Q: The target is a DUF1508 domain-containing protein from Luteibacter.

Target sequence: MGHDLDEESRIDVECLRDSSAHDVPRFTWDYRVFARDGTTIIDTSDSGGVSYDSQKMAMSEGWRMARESLARLDR

Starting nanobody, numbered sequentially: QLQLVESGGGLVQPGGSLRLSCEASGFTVSEYIIGWYRQAPGKQRELVAFILRRGRPYYADSVKGRFTISRDNAKNTVYLQMNSLRPEDTAIYYCAKEEGNIVNLDDDDAAYWGKGTPVTVSS

Predicted structure:
């Protein structure tokens, strides 16, 4: 019985409040995808120049992007 | 035309410090993930550090706490401050522009590599 980590344990997504001055808060994301060893980063990215109206939107998009990355890399 | 130029390498005693520079032209460094890699003779190239587009840094365990990656957008330059240098840090250091969202030591899909700057740590 090996420790094949499930999808959620191989992905770390963070939501960050955009530090730019705005009337309304904006949110951004970054993610890390780990190898099956649970510690080696095999992919990472962030939202770049894109920001979101809410923490929920940023987290949802970050998770979507991270899951697509893991699926591509786990072949 | 895209170009990355590394500089700042040299000979230094153990415990010493060096600051490497990676000056980019033809693209804006803050729009890409920029990484520092190193390759010692007879060894595979390995990741040292990278900086995300929004500026969050990451470090290999072997350099964490000793090396600092940073970016100066006005100069379109990424730096690697290397402190408490050890003989095992001896290598040619390369910076690279990452096109994808992949950090991969065995992959040439980084869109551009510099020519490298040699660092020798020896007493």
């Amino acid at each position: 019985m090996g420790h094949d980590l499930d999808e959620e344990s191989r992905i770390d997504v963070e939501c960050l409040r955009d530090s730019s001055a705005h009337d309304v808060p904006r949110f951004t994301w970054d993610y890390r995808v780990f190898a099956r060893d649970g510690t080696t980063i095999i992919d990472t990215s962030d939202s770049g120049g894109v920001s979101y109206d809410s923490q929920k939107m940023a987290m949802s998009e970050g998770w979507r992007m991270a899951r697509e990355s893991l699926a591509r890399l786990d072949r | 035309q895209l170009q990355l130029v590394e500089s700042g390498g040299g000979l230094v005693q153990p415990g010493g410090s060096l600051r490497l520079s990676c000056e980019a032209s033809g693209f804006t460094v803050s729009e890409y993930i920029i990484g520092w890699y190193r390759q010692a003779p007879g060894k595979q190239r390995e990741l040292v550090a990278f900086i995300l587009r929004r500026g969050r840094p990451y470090y290999a365990d072997s350099v964490k706490g000793r090396f600092t990656i940073s970016r100066d957008n006005a100069k379109n330059t990424v730096y690697l401050q290397m402190n408490s240098l050890r003989p095992e840090d001896t290598a040619i250091y390369y910076c690279a522009k990452e096109e994808g969202n992949i950090v991969n030591l065995d992959d040439d899909d980084a869109a551009y590599w510099g020519k490298g700057t040699p660092v020798t740590v020896s007493s």

A: Every structure and binding effect here comes from computation rather than experiment.

Q: The first candidate changes the binder's R to K at position 53, R to H at 54, N to S at 101 and I to M at 102. R53 and R54 form salt bridges with target D46 and D18, respectively; N101 hydrogen-bonds to target T44 and S45, and I102 touches target D43 and L73. Does recognition improve?

A: No, predicted recognition worsens greatly, and the starting design remains the incumbent. No reliable pose emerges to show which mutation is responsible.

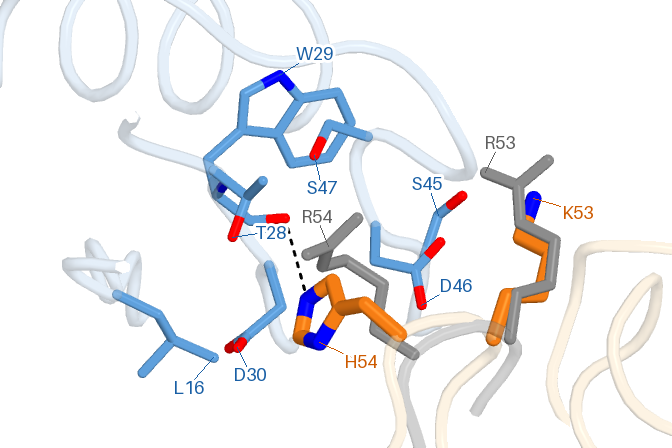
R to H at position 54 and R to K at 53 near target T28, D30 and D46, with old side chains gray, new ones orange and target residues blue. Throughout, dashed lines are the polar contacts of just the one model drawn; the text goes by what most predictions agree on, which may be fewer bonds.

Q: Take R to D at position 53 and I to V at 102, which contact target D46 and L73, respectively. Is this a weaker binder?

A: Yes, it is predicted to be far weaker. The pose is uncertain, but aspartate plausibly turns attraction to target D46 into repulsion.

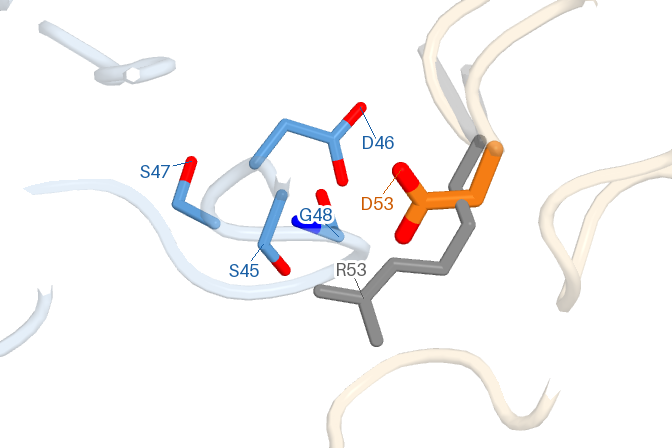
R to D at position 53, overlaid on the incumbent's pose near target S45 and D46.

Q: Suppose N goes to K at position 101 and D to L at 106. N101 hydrogen-bonds to target T44 and S45, while D106 has no stable contact. Is that an upgrade?

A: Yes, a predicted upgrade, and both mutations carry forward. K101 only grazes target D43 and L73, and L106 finds no steady partner, so the contacts don't explain the gain.

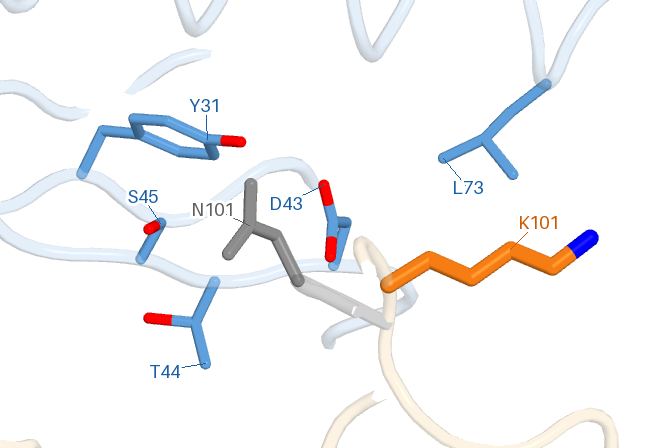
N to K at position 101, with target D43, T44, S45 and L73.

Q: Consider L to R at position 52 and E to I at 98. L52 rests against target D30 and D46; E98 sits near the similarly charged target D43. Does binding go down?

A: Yes, computed binding falls sharply, without a dependable pose. Arginine may fit poorly in leucine's space despite the nearby acids, though neither mutation is isolated.

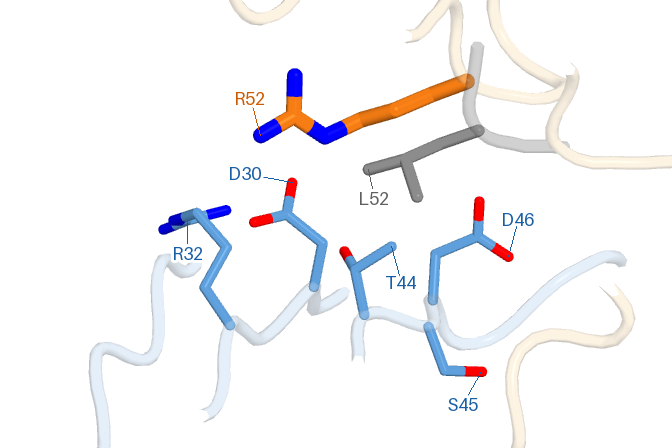
L to R at position 52, with target D30, R32 and D46.

Q: What about F to L at position 50, V to I at 103 and D to S at 107? Only F50 has a steady contact, with target T44. Does recognition improve?

A: Yes, predicted recognition improves, making this the incumbent. L50 only brushes target T44, I103 brushes target I42 and L73, and S107 has no steady partner. Binder L52, R54 and R56 gain packing against target S45, D46 and D30, respectively, while I33 loses target T44 and L52 loses target D30. The benefit may lie in that resettling.

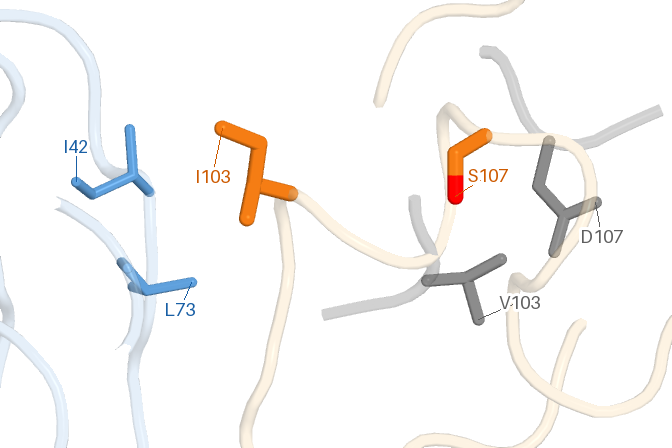
V to I at position 103 and D to S at 107, with target I42 and L73 and the old binder overlaid on the new pose.

Q: Now take V to F at position 29, E to I at 98, I to V at 102 and D to T at 109. I102 now just grazes target D43, and the others lack stable contacts. Is binding weaker?

A: No, it is predicted to be stronger, and all four mutations join the incumbent. V102 nestles against target helix residues S69, R72 and L73, and binder L106 reaches target I42. This packing is a plausible cause, although the other three mutations could help indirectly.

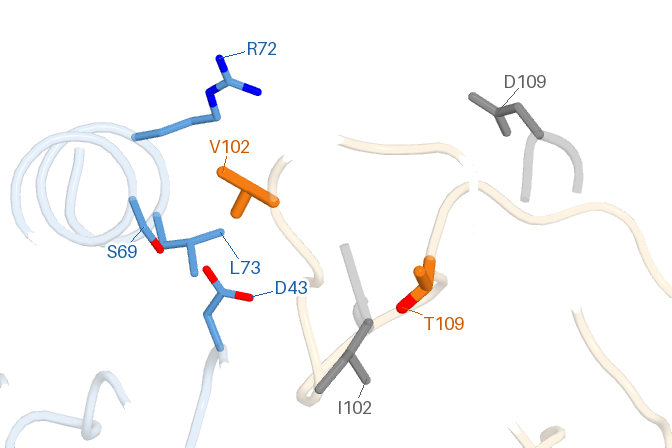
I to V at position 102 and D to T at 109, with target S69, R72 and L73 and the old binder overlaid on the new pose.

Q: Suppose R goes to F at position 54, I to S at 103 and L to Y at 105. R54 contacts target T28, D46 and G48, I103's backbone bonds to target D43, and L105 lies along target I41 to D43. Is that an upgrade?

A: No, a large predicted downgrade, with no trustworthy pose. The mutations may disturb both the CDR2 and CDR3 binding loops.

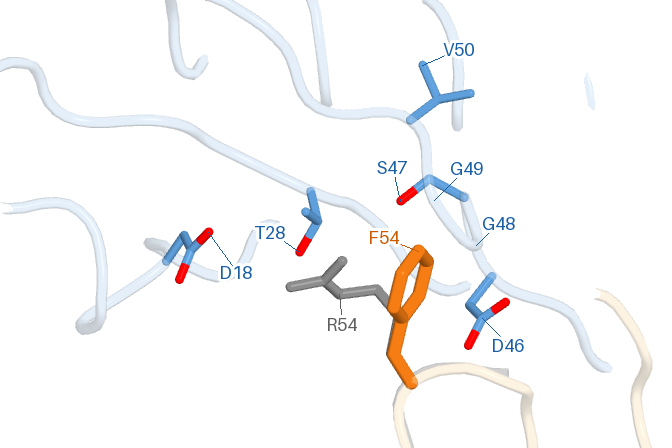
R to F at position 54, overlaid on the incumbent's pose near target T28, D46 and G48.

Q: Next come R to F at position 53, R to K at 56, V to I at 102 and L to I at 106. R53 pairs with target D46, and R56 with target E14 and D30; V102 touches the target helix, and L106 target I42. Does binding drop?

A: Yes, modelled binding drops steeply. K56 keeps its salt bridges, I102 still meets the helix and I106 still touches target I42. F53 stays against target D46 but cannot pair with its charge, a likely cost.

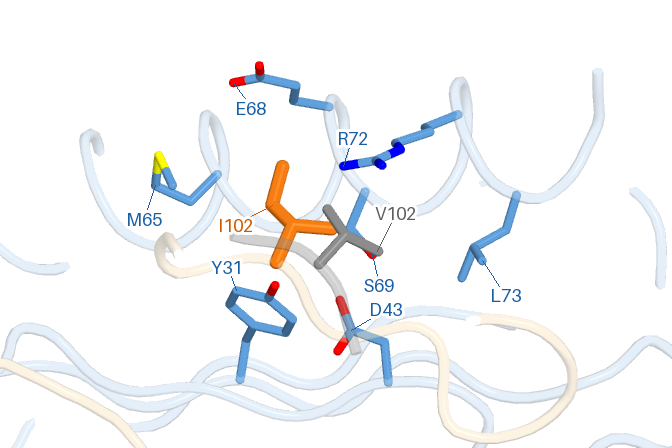
V to I at position 102, with target E68, S69, R72 and L73.

Q: Consider L to F at position 50, R to V at 54, N to D at 104 and L to V at 105. On the target, L50 skims T44, R54 hydrogen-bonds to D46 and G48, N104 touches L73, and L105 pairs backbones with I42. Does recognition improve?

A: No, predicted recognition is much worse. F50 regains packing with target T44, but V54 loses target G48, and D104 and V105 have no steady contacts. Those losses probably outweigh the gain.

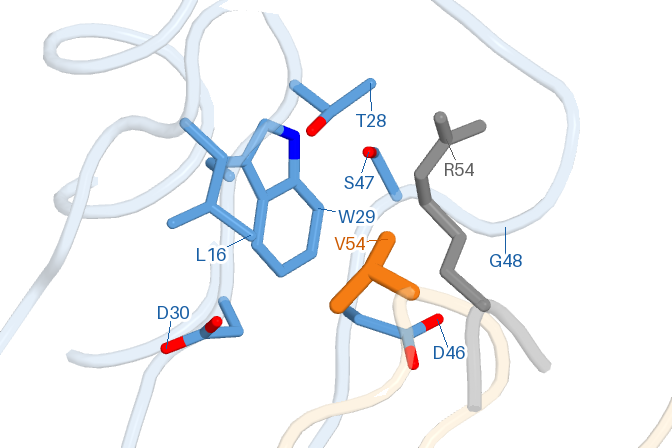
R to V at position 54, with target L16, D30, D46 and G48.

Q: Take R to K at position 54, V to D at 102 and L to F at 106. On the target, R54 touches T28, D46 and G48, V102 the helix, and L106 I42. Is this binder weaker?

A: Yes, far weaker in the prediction. The pose shifts: D102 forms a salt bridge with target R75 and F106 meets target T39, but K54 disengages and binder L52 loses its strand packing. The new salt bridge apparently cannot compensate.

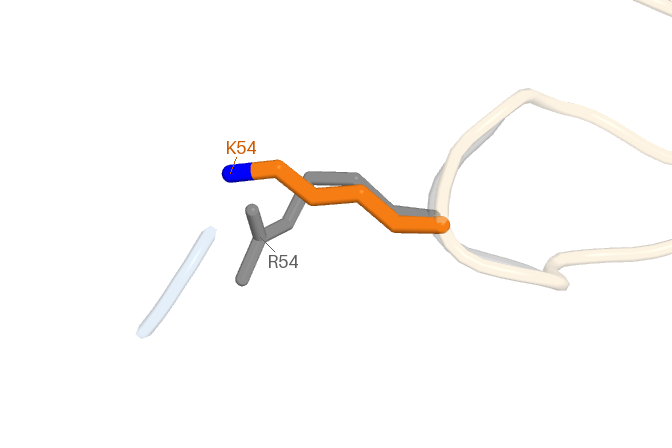
R to K at position 54, with the old binder overlaid on the new pose and no target residue close enough to draw.

Q: Suppose R goes to K at position 53, R to H at 54, I to F at 103 and L to F at 105. Both arginines touch target D46 and G48, while I103 and L105 hydrogen-bond to target D43 and I42, respectively. Would that be an upgrade?

A: No, a major computed downgrade. In a shifted pose, K53 lacks the salt bridge, H54 bonds only to target T28, and F105 loses its backbone pairing, though F103 keeps its bond. Positive charge alone seems not to guarantee the salt bridge.

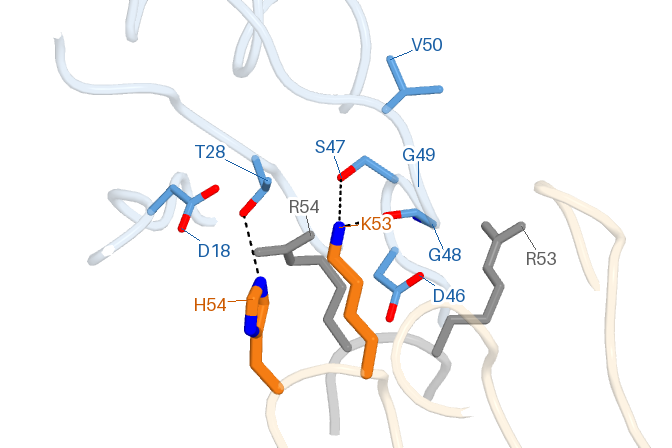
R to K at position 53 and R to H at 54, with target T28, D46 and G48.

Q: Next are R to N at position 53, R to Y at 56, V to T at 102 and L to V at 105. The arginines pair with target D46, E14 and D30, V102 meets the target helix, and L105 covers target I41 to D43. Does binding go down?

A: Yes, predicted binding falls a long way. No clear pose emerges, but removing two positive charges facing an acidic surface probably contributes.

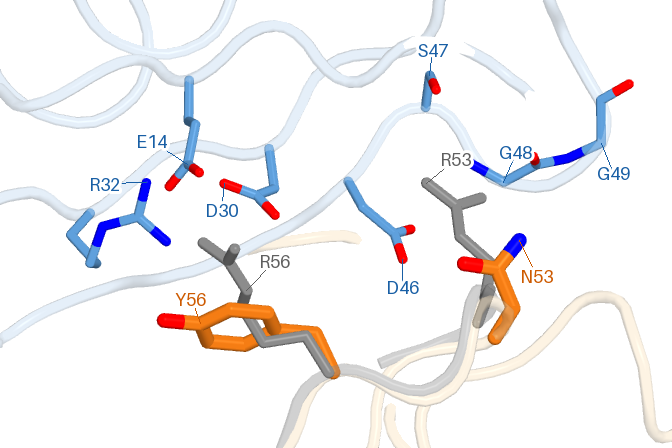
R to Y at position 56 and R to N at 53, overlaid on the incumbent's pose near target E14, D30 and D46.

Q: What about R to K at position 54 and Y to V at 58? R54 lies against target T28, D46 and G48, and Y58 against target I41. Does recognition improve?

A: No, modelled recognition worsens greatly. The binder shifts, K54 makes only glancing contacts, and V58 meets target R32. Lysine may be unable to reproduce the hydrogen bonding of arginine's broad tip, though losing tyrosine could also matter.

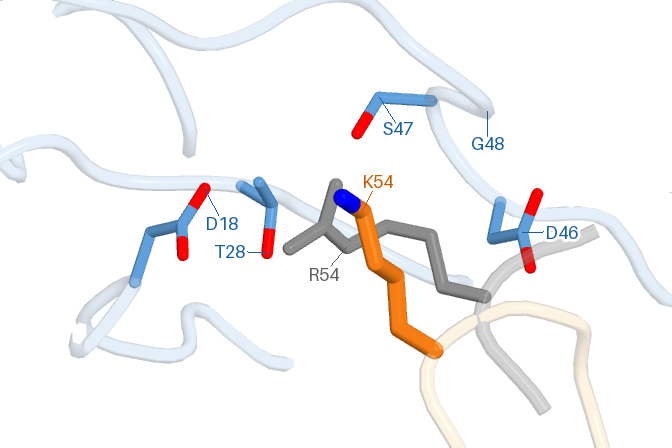
R to K at position 54, with target D18, T28, D46 and G48.

Q: Take I to N at position 33 and R to L at 53. I33, in CDR1, touches target S45, and R53 pairs with target D46. Is binding weaker?

A: Yes, it is expected to be much weaker. N33 loses contact, and L53 keeps the backbone hydrogen bond to target D46 without the salt bridge. Either loss could be responsible.

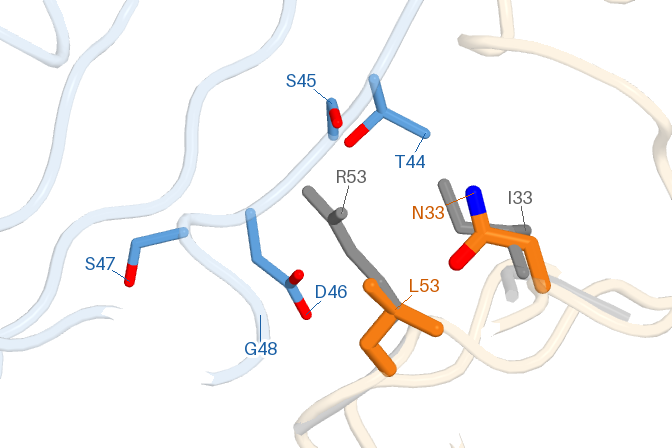
R to L at position 53 and I to N at 33, with target S45, D46 and G48.

Q: Suppose L goes to F at position 50, L to K at 52 and V to I at 102. L50 skims target T44, L52 covers target T44 to D46, and V102 meets the target helix. Is that an upgrade?

A: No, a steep predicted downgrade. In a shifted pose, F50 touches target T44 and I102 leaves the helix. K52 pairs with target D30 but also approaches the positive target R32, which may offset that attraction.

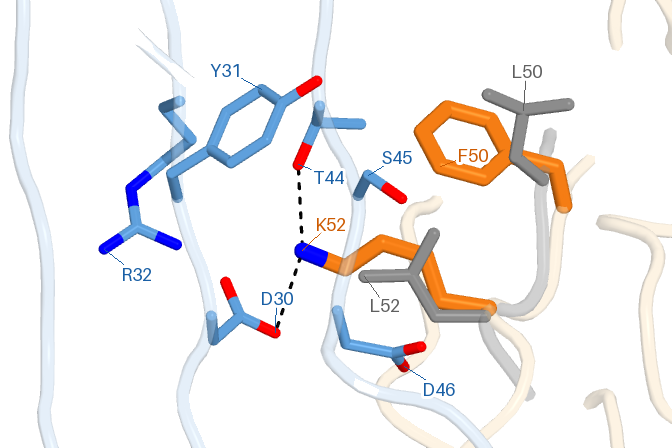
L to K at position 52 and L to F at 50, with target D30, R32 and T44.

Q: Consider R to N at both positions 54 and 56, N to F at 104 and L to I at 105. On the target, R54 bonds to D46 and G48, R56 pairs with E14 and D30, N104 touches L73, and L105 covers I41 to D43. Does binding fall?

A: Yes, computed binding falls heavily. The pose is unresolved, but short, neutral asparagines probably cannot replace the arginines' reach and charge.

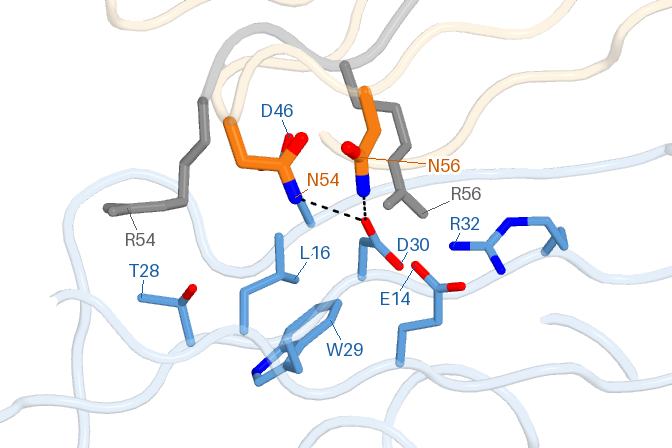
R to N at positions 54 and 56, with target E14, T28, D30 and D46.

Q: What about R to E at position 54 and I to S at 103? R54 contacts target T28, D46 and G48, and I103's backbone bonds to target D43. Does recognition improve?

A: No, predicted recognition is far poorer. No convincing pose appears, though glutamate would plausibly be repelled by target D46.

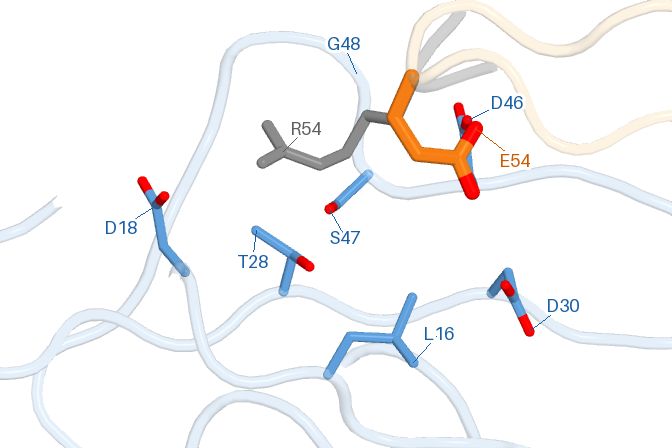
R to E at position 54, overlaid on the incumbent's pose near target D18, D30 and D46.

Q: Take L to R at position 52, R to K at 54, Y to W at 58 and I to P at 103. L52 and R54 both touch target D46, Y58 touches target I41, and I103's backbone bonds to target D43. Is this binder weaker?

A: Yes, it is modelled as far weaker, with no reliable pose. Bulkier residues may crowd the interface, and proline may distort CDR3.

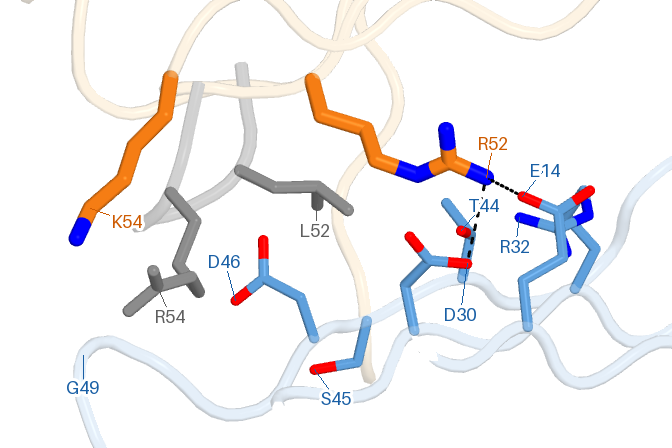
R to K at position 54 and L to R at 52, with target D30, R32 and D46.

Q: Which design is best overall?

A: The sixth candidate, which is predicted to bind far better than the start, with moderate confidence in its interface. It carries F29, L50, I98, K101, V102, I103, L106, S107 and T109.

Final sequence: QLQLVESGGGLVQPGGSLRLSCEASGFTFSEYIIGWYRQAPGKQRELVALILRRGRPYYADSVKGRFTISRDNAKNTVYLQMNSLRPEDTAIYYCAKIEGKVINLLSDTAAYWGKGTPVTVSS

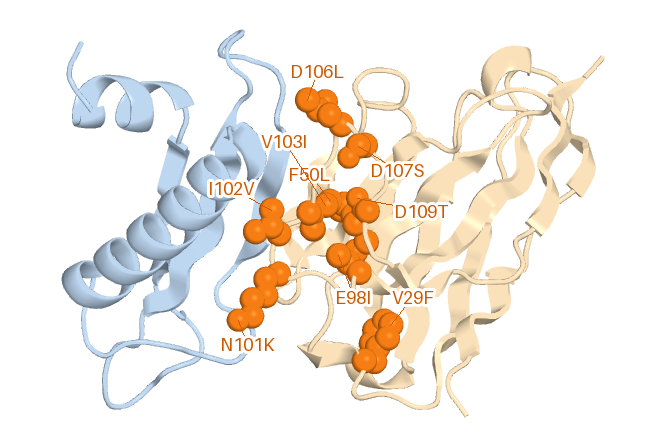
The final complex, with the target pale blue, the binder pale orange and side chains that differ from the start as orange spheres.

Q: What does this target want from a binder?

A: The predictions favor three CDR2 arginines facing the target's acidic strands: R53 pairing with target D46, R54 hydrogen-bonding to target D46 and G48, and R56 pairing with target E14 and D30. Beside them, they favor uncharged packing, with L52 along target T44 to D46, I33 on target S45 and Y58 on target I41.

In CDR3, they favor a compact hydrophobic V102 on the target helix, N104 against target L73, and leucines at 105 and 106 around target I42, supported by backbone hydrogen bonds from I103 and L105.

They disfavor candidates that replace any of those arginines, even with lysine, put positive charge at 52, or exchange L105 for aromatic or beta-branched residues. Every candidate combines mutations, so these individual preferences remain inferences.